# Minibinder mutations against a MarR family regulator

The target was a DNA-binding transcriptional regulator of the MarR family.

Target sequence: MTEPRWLDEHEKAAWIAFLSATNLVNRRLEQQLKDDAGLSHTQYEVLVQLNAADGGALRMTELADRLVTSKSGLTYQITQLERAGLVFRRSCPSDVRGVFAEITDQGREMLRLAAPGHVEAVRHALIDVLSPDQLAHIAEGLGEVARRLRS

Starting binder sequence: GLMEMLEEFARLQAEAARAKAAGDRERYVRTLRRLLALARRIRARWEELERRAKRDHPDDEEYLKEVGIGVAVYRVAVNFYRLLLKKYAQ

All structures and binding changes here came from a computational model that predicted and assessed each interface, and none was measured.

## A17I

With A17I, in helix 1 of the binder, predicted binding was weaker than for the starting design, which remained the baseline. Neither the alanine nor the larger, branched isoleucine made a lasting contact with the target. Elsewhere, binder I69 picked up target Y76 and Q80, and binder V76 reached target L39, so the contacts did not explain the loss.

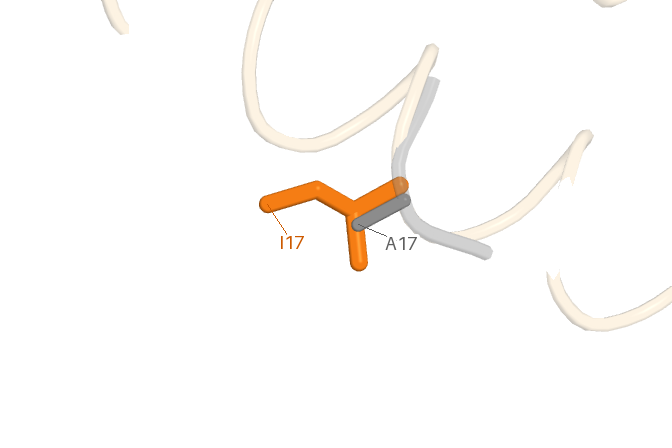
Close-up of A17I, with the old side chain in gray and the new one in orange; target residues, otherwise blue, are too distant to appear. Throughout, dashed lines are the polar contacts of just the one model drawn; the text follows the consensus of the predictions, so the two can differ.

## V73A

The modelled interaction got stronger with V73A in binder helix 3, and this mutant became the baseline. Valine had rested against target R83 and A84, whereas alanine touched only R83. One turn away, binder I69 gained target Y76, T79 and Q80, although binder N79 lost target D36. The smaller side chain may have let the helix settle so that its neighboring isoleucine fitted the target better.

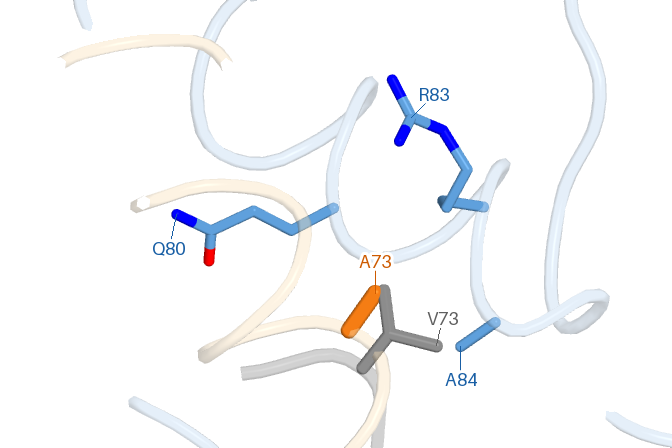
V73A beside target Q80, R83 and A84.

## K65F

K65F came out behind the V73A baseline in the prediction and was dropped. Lysine and phenylalanine both lay against target Y76 from this helix 3 position, so the ring found no new partner. Binder A73 gained target A84, while binder R75 lost target G38. A flexible lysine may suit this end of the interface better, since it can lay its carbon chain on a tyrosine and keep its charge in water.

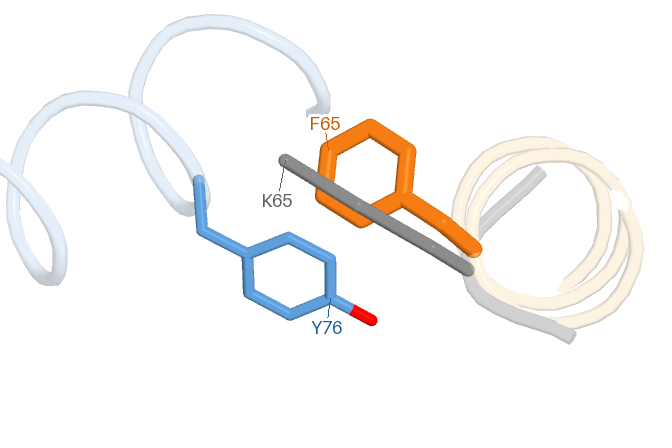
K65F next to target Y76.

## N79F

Predicted affinity was essentially unchanged by N79F, and the baseline kept its asparagine. In helix 3, that residue touched target A37 and G38, and phenylalanine extended the contact to target D35 and D36. Binder L83 also gained target M110. However, binder R82 lost its hydrogen bond to the target D36 backbone, and binder R75 and V76 lost target G38 and L86, respectively. The gains and losses may have cancelled.

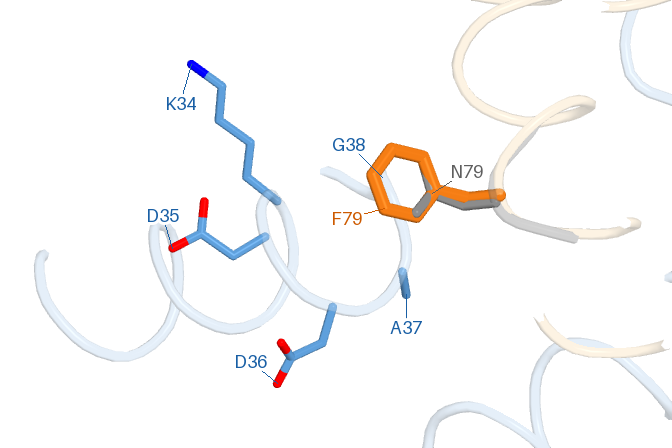
N79F with target K34, D35, D36, A37 and G38.

## R82S

Predicted affinity fell sharply with R82S, which was rejected. The helix 3 arginine had donated a hydrogen bond to the backbone of target D36, while the much shorter serine had no persistent partner. Binder R75 also parted from target G38, and binder V76 from target L86. Arginine's reach probably helped anchor this part of the helix, though N79F had lost the same bond without a net penalty, perhaps because its ring compensated.

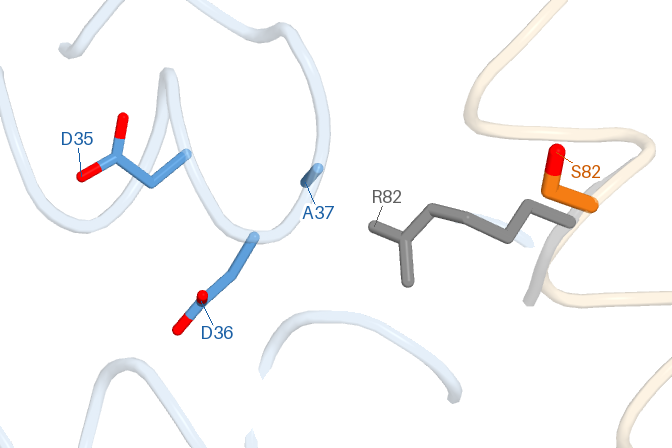
R82S near target D35, D36 and A37.

## R75A

R75A weakened the modelled interaction, so the baseline retained arginine. From helix 3, the long side chain had leaned on G38 in a target loop, and alanine no longer held any contact with the target. No other contacts changed. The loss of that surface may have contributed, as might the removal of a polar side chain from the interface rim.

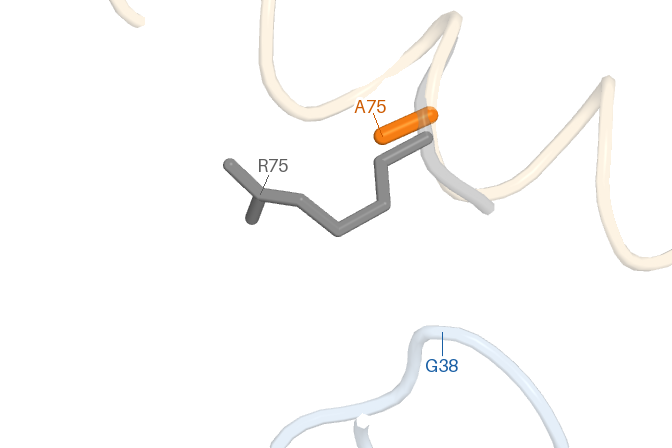
R75A alongside target G38.

## L83K

The L83K mutant came out far behind in the prediction and was discarded. The helix 3 leucine had nestled against target A37 and L113, both nonpolar. The mutant could not be placed reliably on the target, so its contacts were unknown. A plausible cause was the cost of bringing a charged amino group into a site suited to a hydrocarbon side chain.

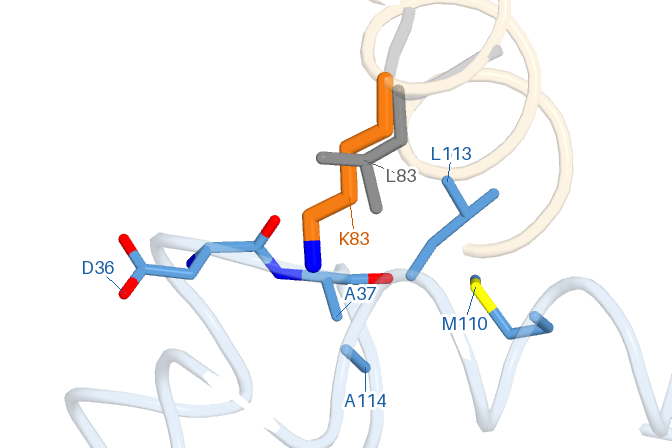
L83K laid onto the baseline's pose, with target D36, A37, M110, L113 and A114.

## E66L

Predicted binding was much weaker with E66L, and glutamate stayed in the baseline. This helix 3 residue had formed a salt bridge with target R83, whereas leucine only grazed the arginine. With no other contacts changing, the missing charge pair was the likeliest cause. A nonpolar side chain of similar size offers nothing to complement arginine's positive tip.

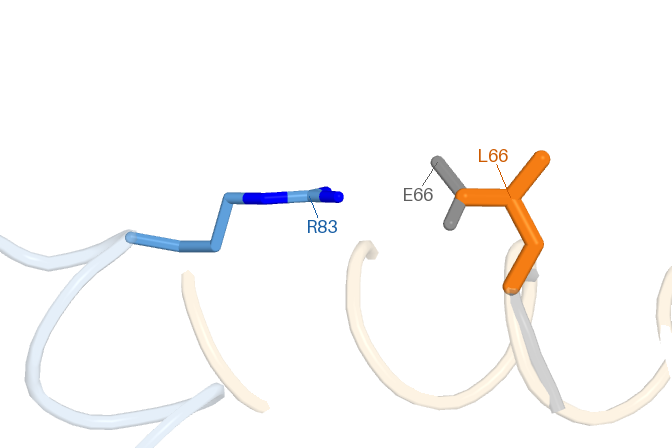
E66L facing target R83.

## M5R

M5R left the modelled interaction about as strong as before and was not adopted. Neither methionine nor arginine engaged the target consistently from this site in binder helix 1. The only new contact lay elsewhere, between binder A73 and target Q80. The added charge was apparently tolerated because it sat away from the interface.

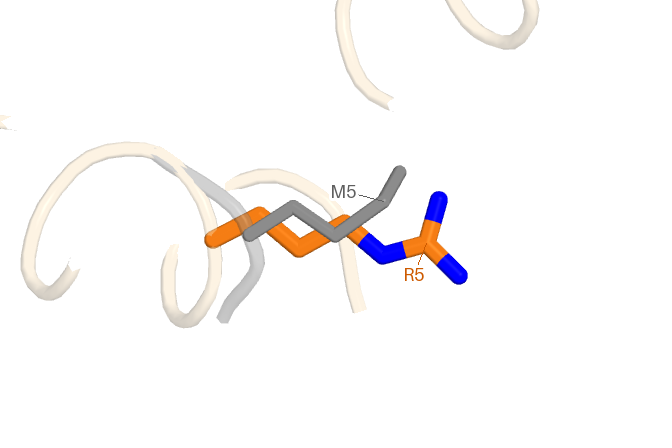
M5R, with no target residue near enough to be drawn.

## V76I

Predicted affinity rose with V76I, which joined V73A in the baseline. Like valine, the helix 3 isoleucine sat against target L39, A84 and L86. Binder A73 gained target A84, and binder R75 slipped away from target G38. Since the partners of the mutated residue stayed the same, the benefit probably came from filling their hydrophobic pocket more completely: isoleucine keeps valine's branching and adds one carbon.

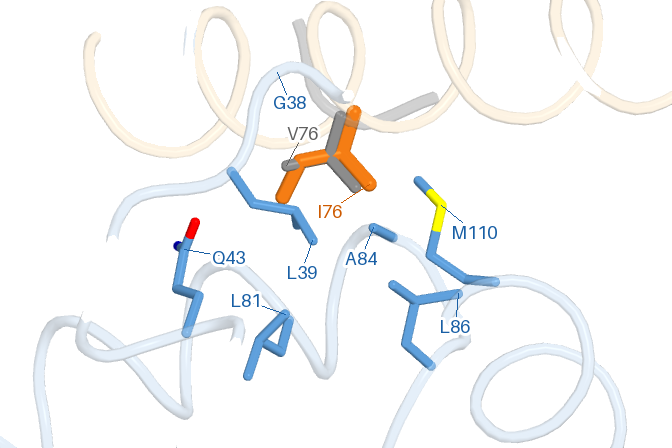
V76I among target G38, L39, Q43, L81, A84, L86 and M110.

## I69A

Against the baseline carrying V73A and V76I, I69A gave weaker predicted binding and was not kept. The helix 3 isoleucine had spanned target Y76, T79, Q80 and R83, of which alanine retained only R83. Binder E66 gained a backbone hydrogen bond with target R83, and binder R75 returned to target G38. These additions apparently could not replace the broad coverage that isoleucine gave the target helix.

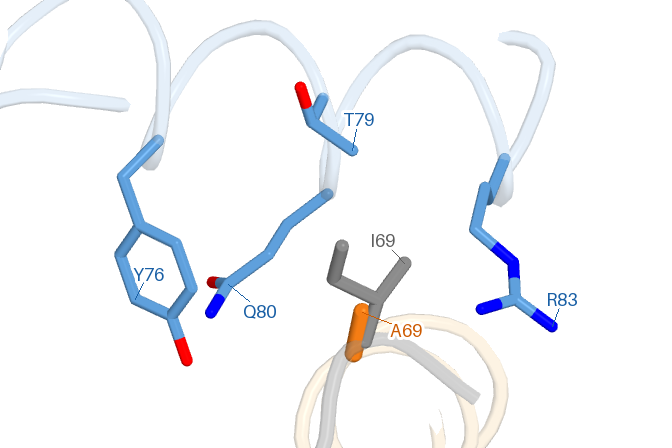
I69A opposite target Y76, T79, Q80 and R83.

## W46Y

W46Y finished roughly level with the baseline in the prediction, so tryptophan was retained. In binder helix 2, tryptophan had no sustained contact with the target, and tyrosine merely brushed target R83. Binder R75 regained target G38 without evident benefit. Exchanging one aromatic residue for another seemed to matter little at this peripheral site.

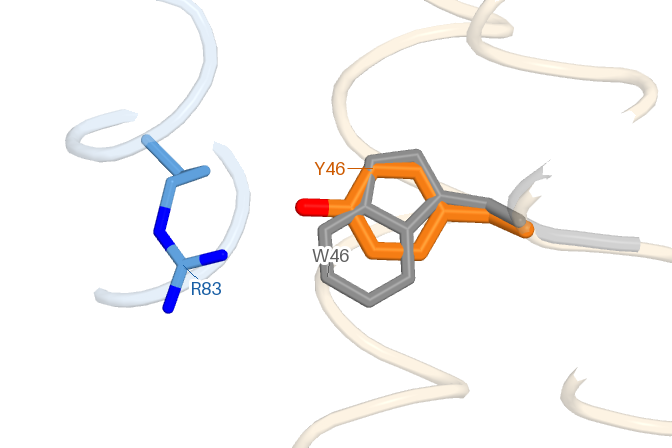
W46Y shown with target R83.

## I69L

The modelled interaction got weaker with I69L, and the baseline stood. Leucine preserved isoleucine's contacts with target T79, Q80 and R83 but missed target Y76. Binder K65 also lost that tyrosine, and binder N79 lost target G38. Leucine and isoleucine are the same size but branch at different carbons, so together with I69A this suggested that the site depended on shape as well as nonpolar bulk.

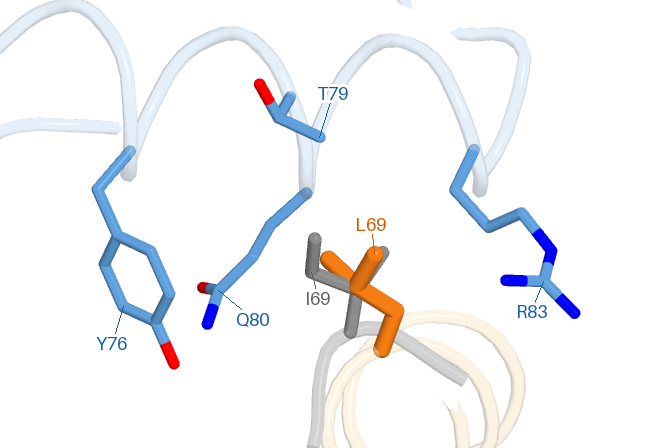
I69L against target Y76, T79, Q80 and R83.

## F80E

With F80E, predicted affinity fell steeply, and the mutation was rejected. The helix 3 phenylalanine had lain across Q106, E109, M110 and L113 on a target helix. No dependable arrangement of the mutant complex emerged, leaving its contacts uncertain. Losing the large nonpolar ring was probably costly in itself, and a negative charge near target E109 may have added repulsion.

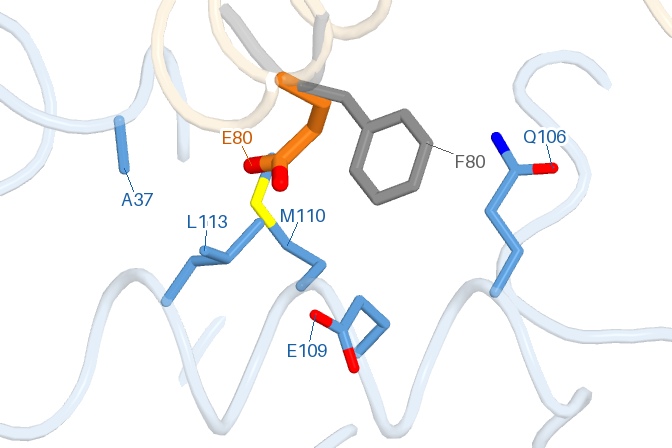
F80E superimposed on the baseline's pose, with target A37, Q106, E109, M110 and L113.

## R75N

R75N made no appreciable difference to predicted binding and was not carried forward. In this baseline the binder's arginine only skimmed target G38, and asparagine did the same. The earlier R75A penalty had arisen before V76I, when that contact was firmer. Either the position had become less important or a polar replacement suited it better than alanine; the differing baselines left both readings open.

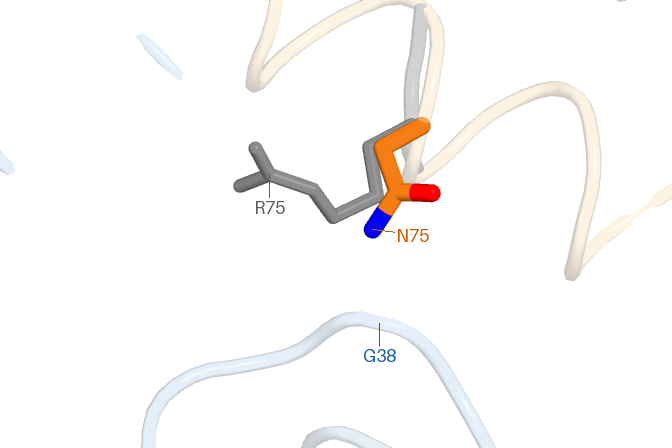
R75N beside target G38.

## F80T

The F80T mutant fell far behind the baseline in the prediction and was set aside. Threonine still touched target Q106 and M110 but gave up the ring's contacts with target E109 and L113. Elsewhere, binder K20 formed a salt bridge with target E109, binder I76 reached target Q80 and binder L83 reached target M110, while binder A73 lost target A84. Because threonine is uncharged, the result pointed to the missing ring as a problem shared with F80E.

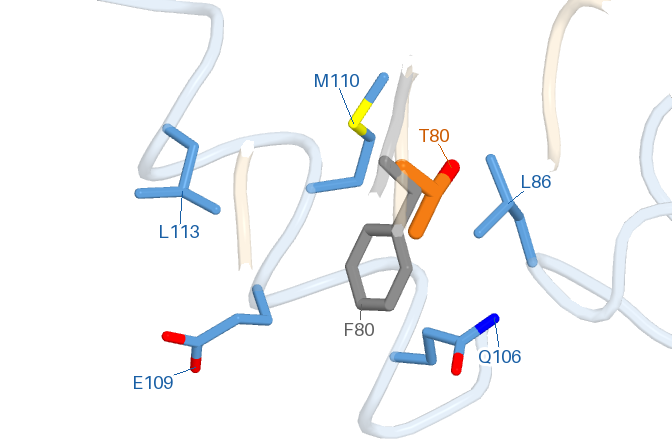
F80T with target L86, Q106, E109, M110 and L113.

## F80A

F80A made the modelled interaction much weaker, so phenylalanine stayed. Alanine held on to target M110 but lost target Q106, E109 and L113. Binder A73 traded target A84 for Q80, binder I76 also met target Q80, and binder A77 reached target A84. Meanwhile, binder R82 lost its hydrogen bond to target D36, and binder L83 lost target L113. These shifts suggested that the helix readjusted without making up for the ring's surface.

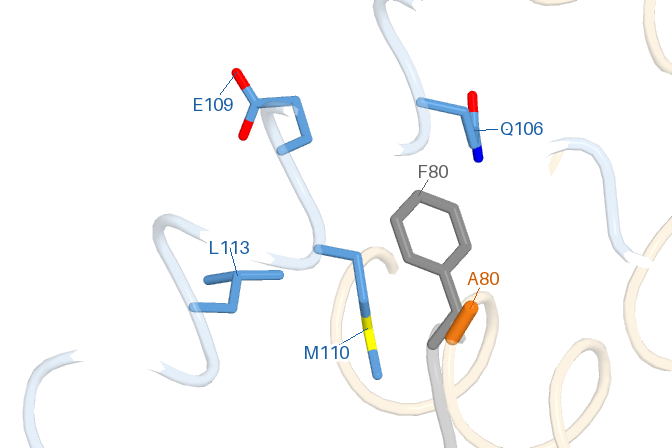
F80A facing target Q106, E109, M110 and L113.

## L83K, repeated

Tried again with V76I now present, L83K greatly lowered predicted affinity and was rejected. This time the contacts could be read. Lysine kept leucine's partners, target A37 and L113, and also met target D36, forming a salt bridge and a hydrogen bond to its backbone. Binder Y81 gained a hydrogen bond to target Q106, while binder N79 lost target G38. The new polar bonds probably could not repay the cost of stripping water from a charge beside a nonpolar patch.

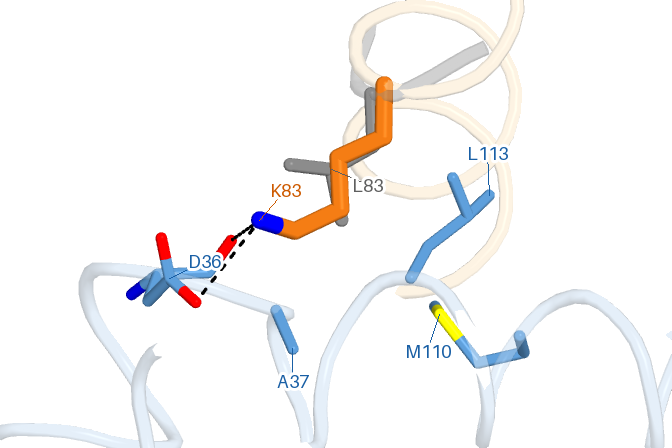
L83K among target D36, A37, M110 and L113.

## The resulting design

The best design overall carried V73A and V76I. Its predicted binding was far stronger than that of the starting design, and its interface was modelled with confidence.

Final binder sequence: GLMEMLEEFARLQAEAARAKAAGDRERYVRTLRRLLALARRIRARWEELERRAKRDHPDDEEYLKEVGIGVAAYRIAVNFYRLLLKKYAQ

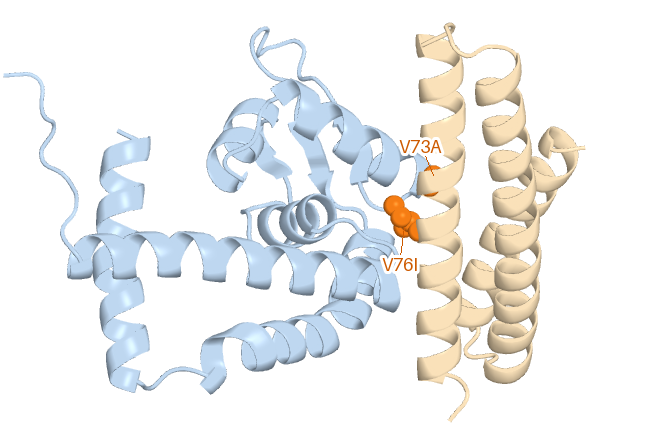
The whole final complex, with the target in pale blue, the binder in pale orange and the side chains that differ from the start as orange spheres.

## What this target wants from a binder

The predictions favored an interface carried by binder helix 3, with a closely fitted nonpolar face. Along it, they preferred isoleucine at position 69 across target Y76, T79, Q80 and R83, a small alanine at 73 against target R83 and A84, and isoleucine at 76 in the pocket of target L39, A84 and L86. Farther along, they strongly favored keeping phenylalanine at 80 over target Q106, E109, M110 and L113, and leucine at 83 against target A37 and L113.

Around that face, the predictions favored glutamate at binder position 66 to pair with target R83, arginine at 82 to reach the target D36 backbone, and lysine over phenylalanine at 65. Binder A72, L84 and K87 also contacted the target, the last through a salt bridge to target E109, but their preferences were not tested.

The changes most to avoid, according to the model, were shrinking or charging binder F80, putting lysine at 83, and removing the polar anchors at 66 and 82. Alanine or leucine at 69, alanine at 75 and isoleucine at 17 carried smaller predicted costs, while the mutations tried at 5, 46 and 79 and asparagine at 75 were about neutral. Extra contacts alone did not reliably raise predicted affinity; the gains came from adjusting the size of nonpolar side chains already in the interface.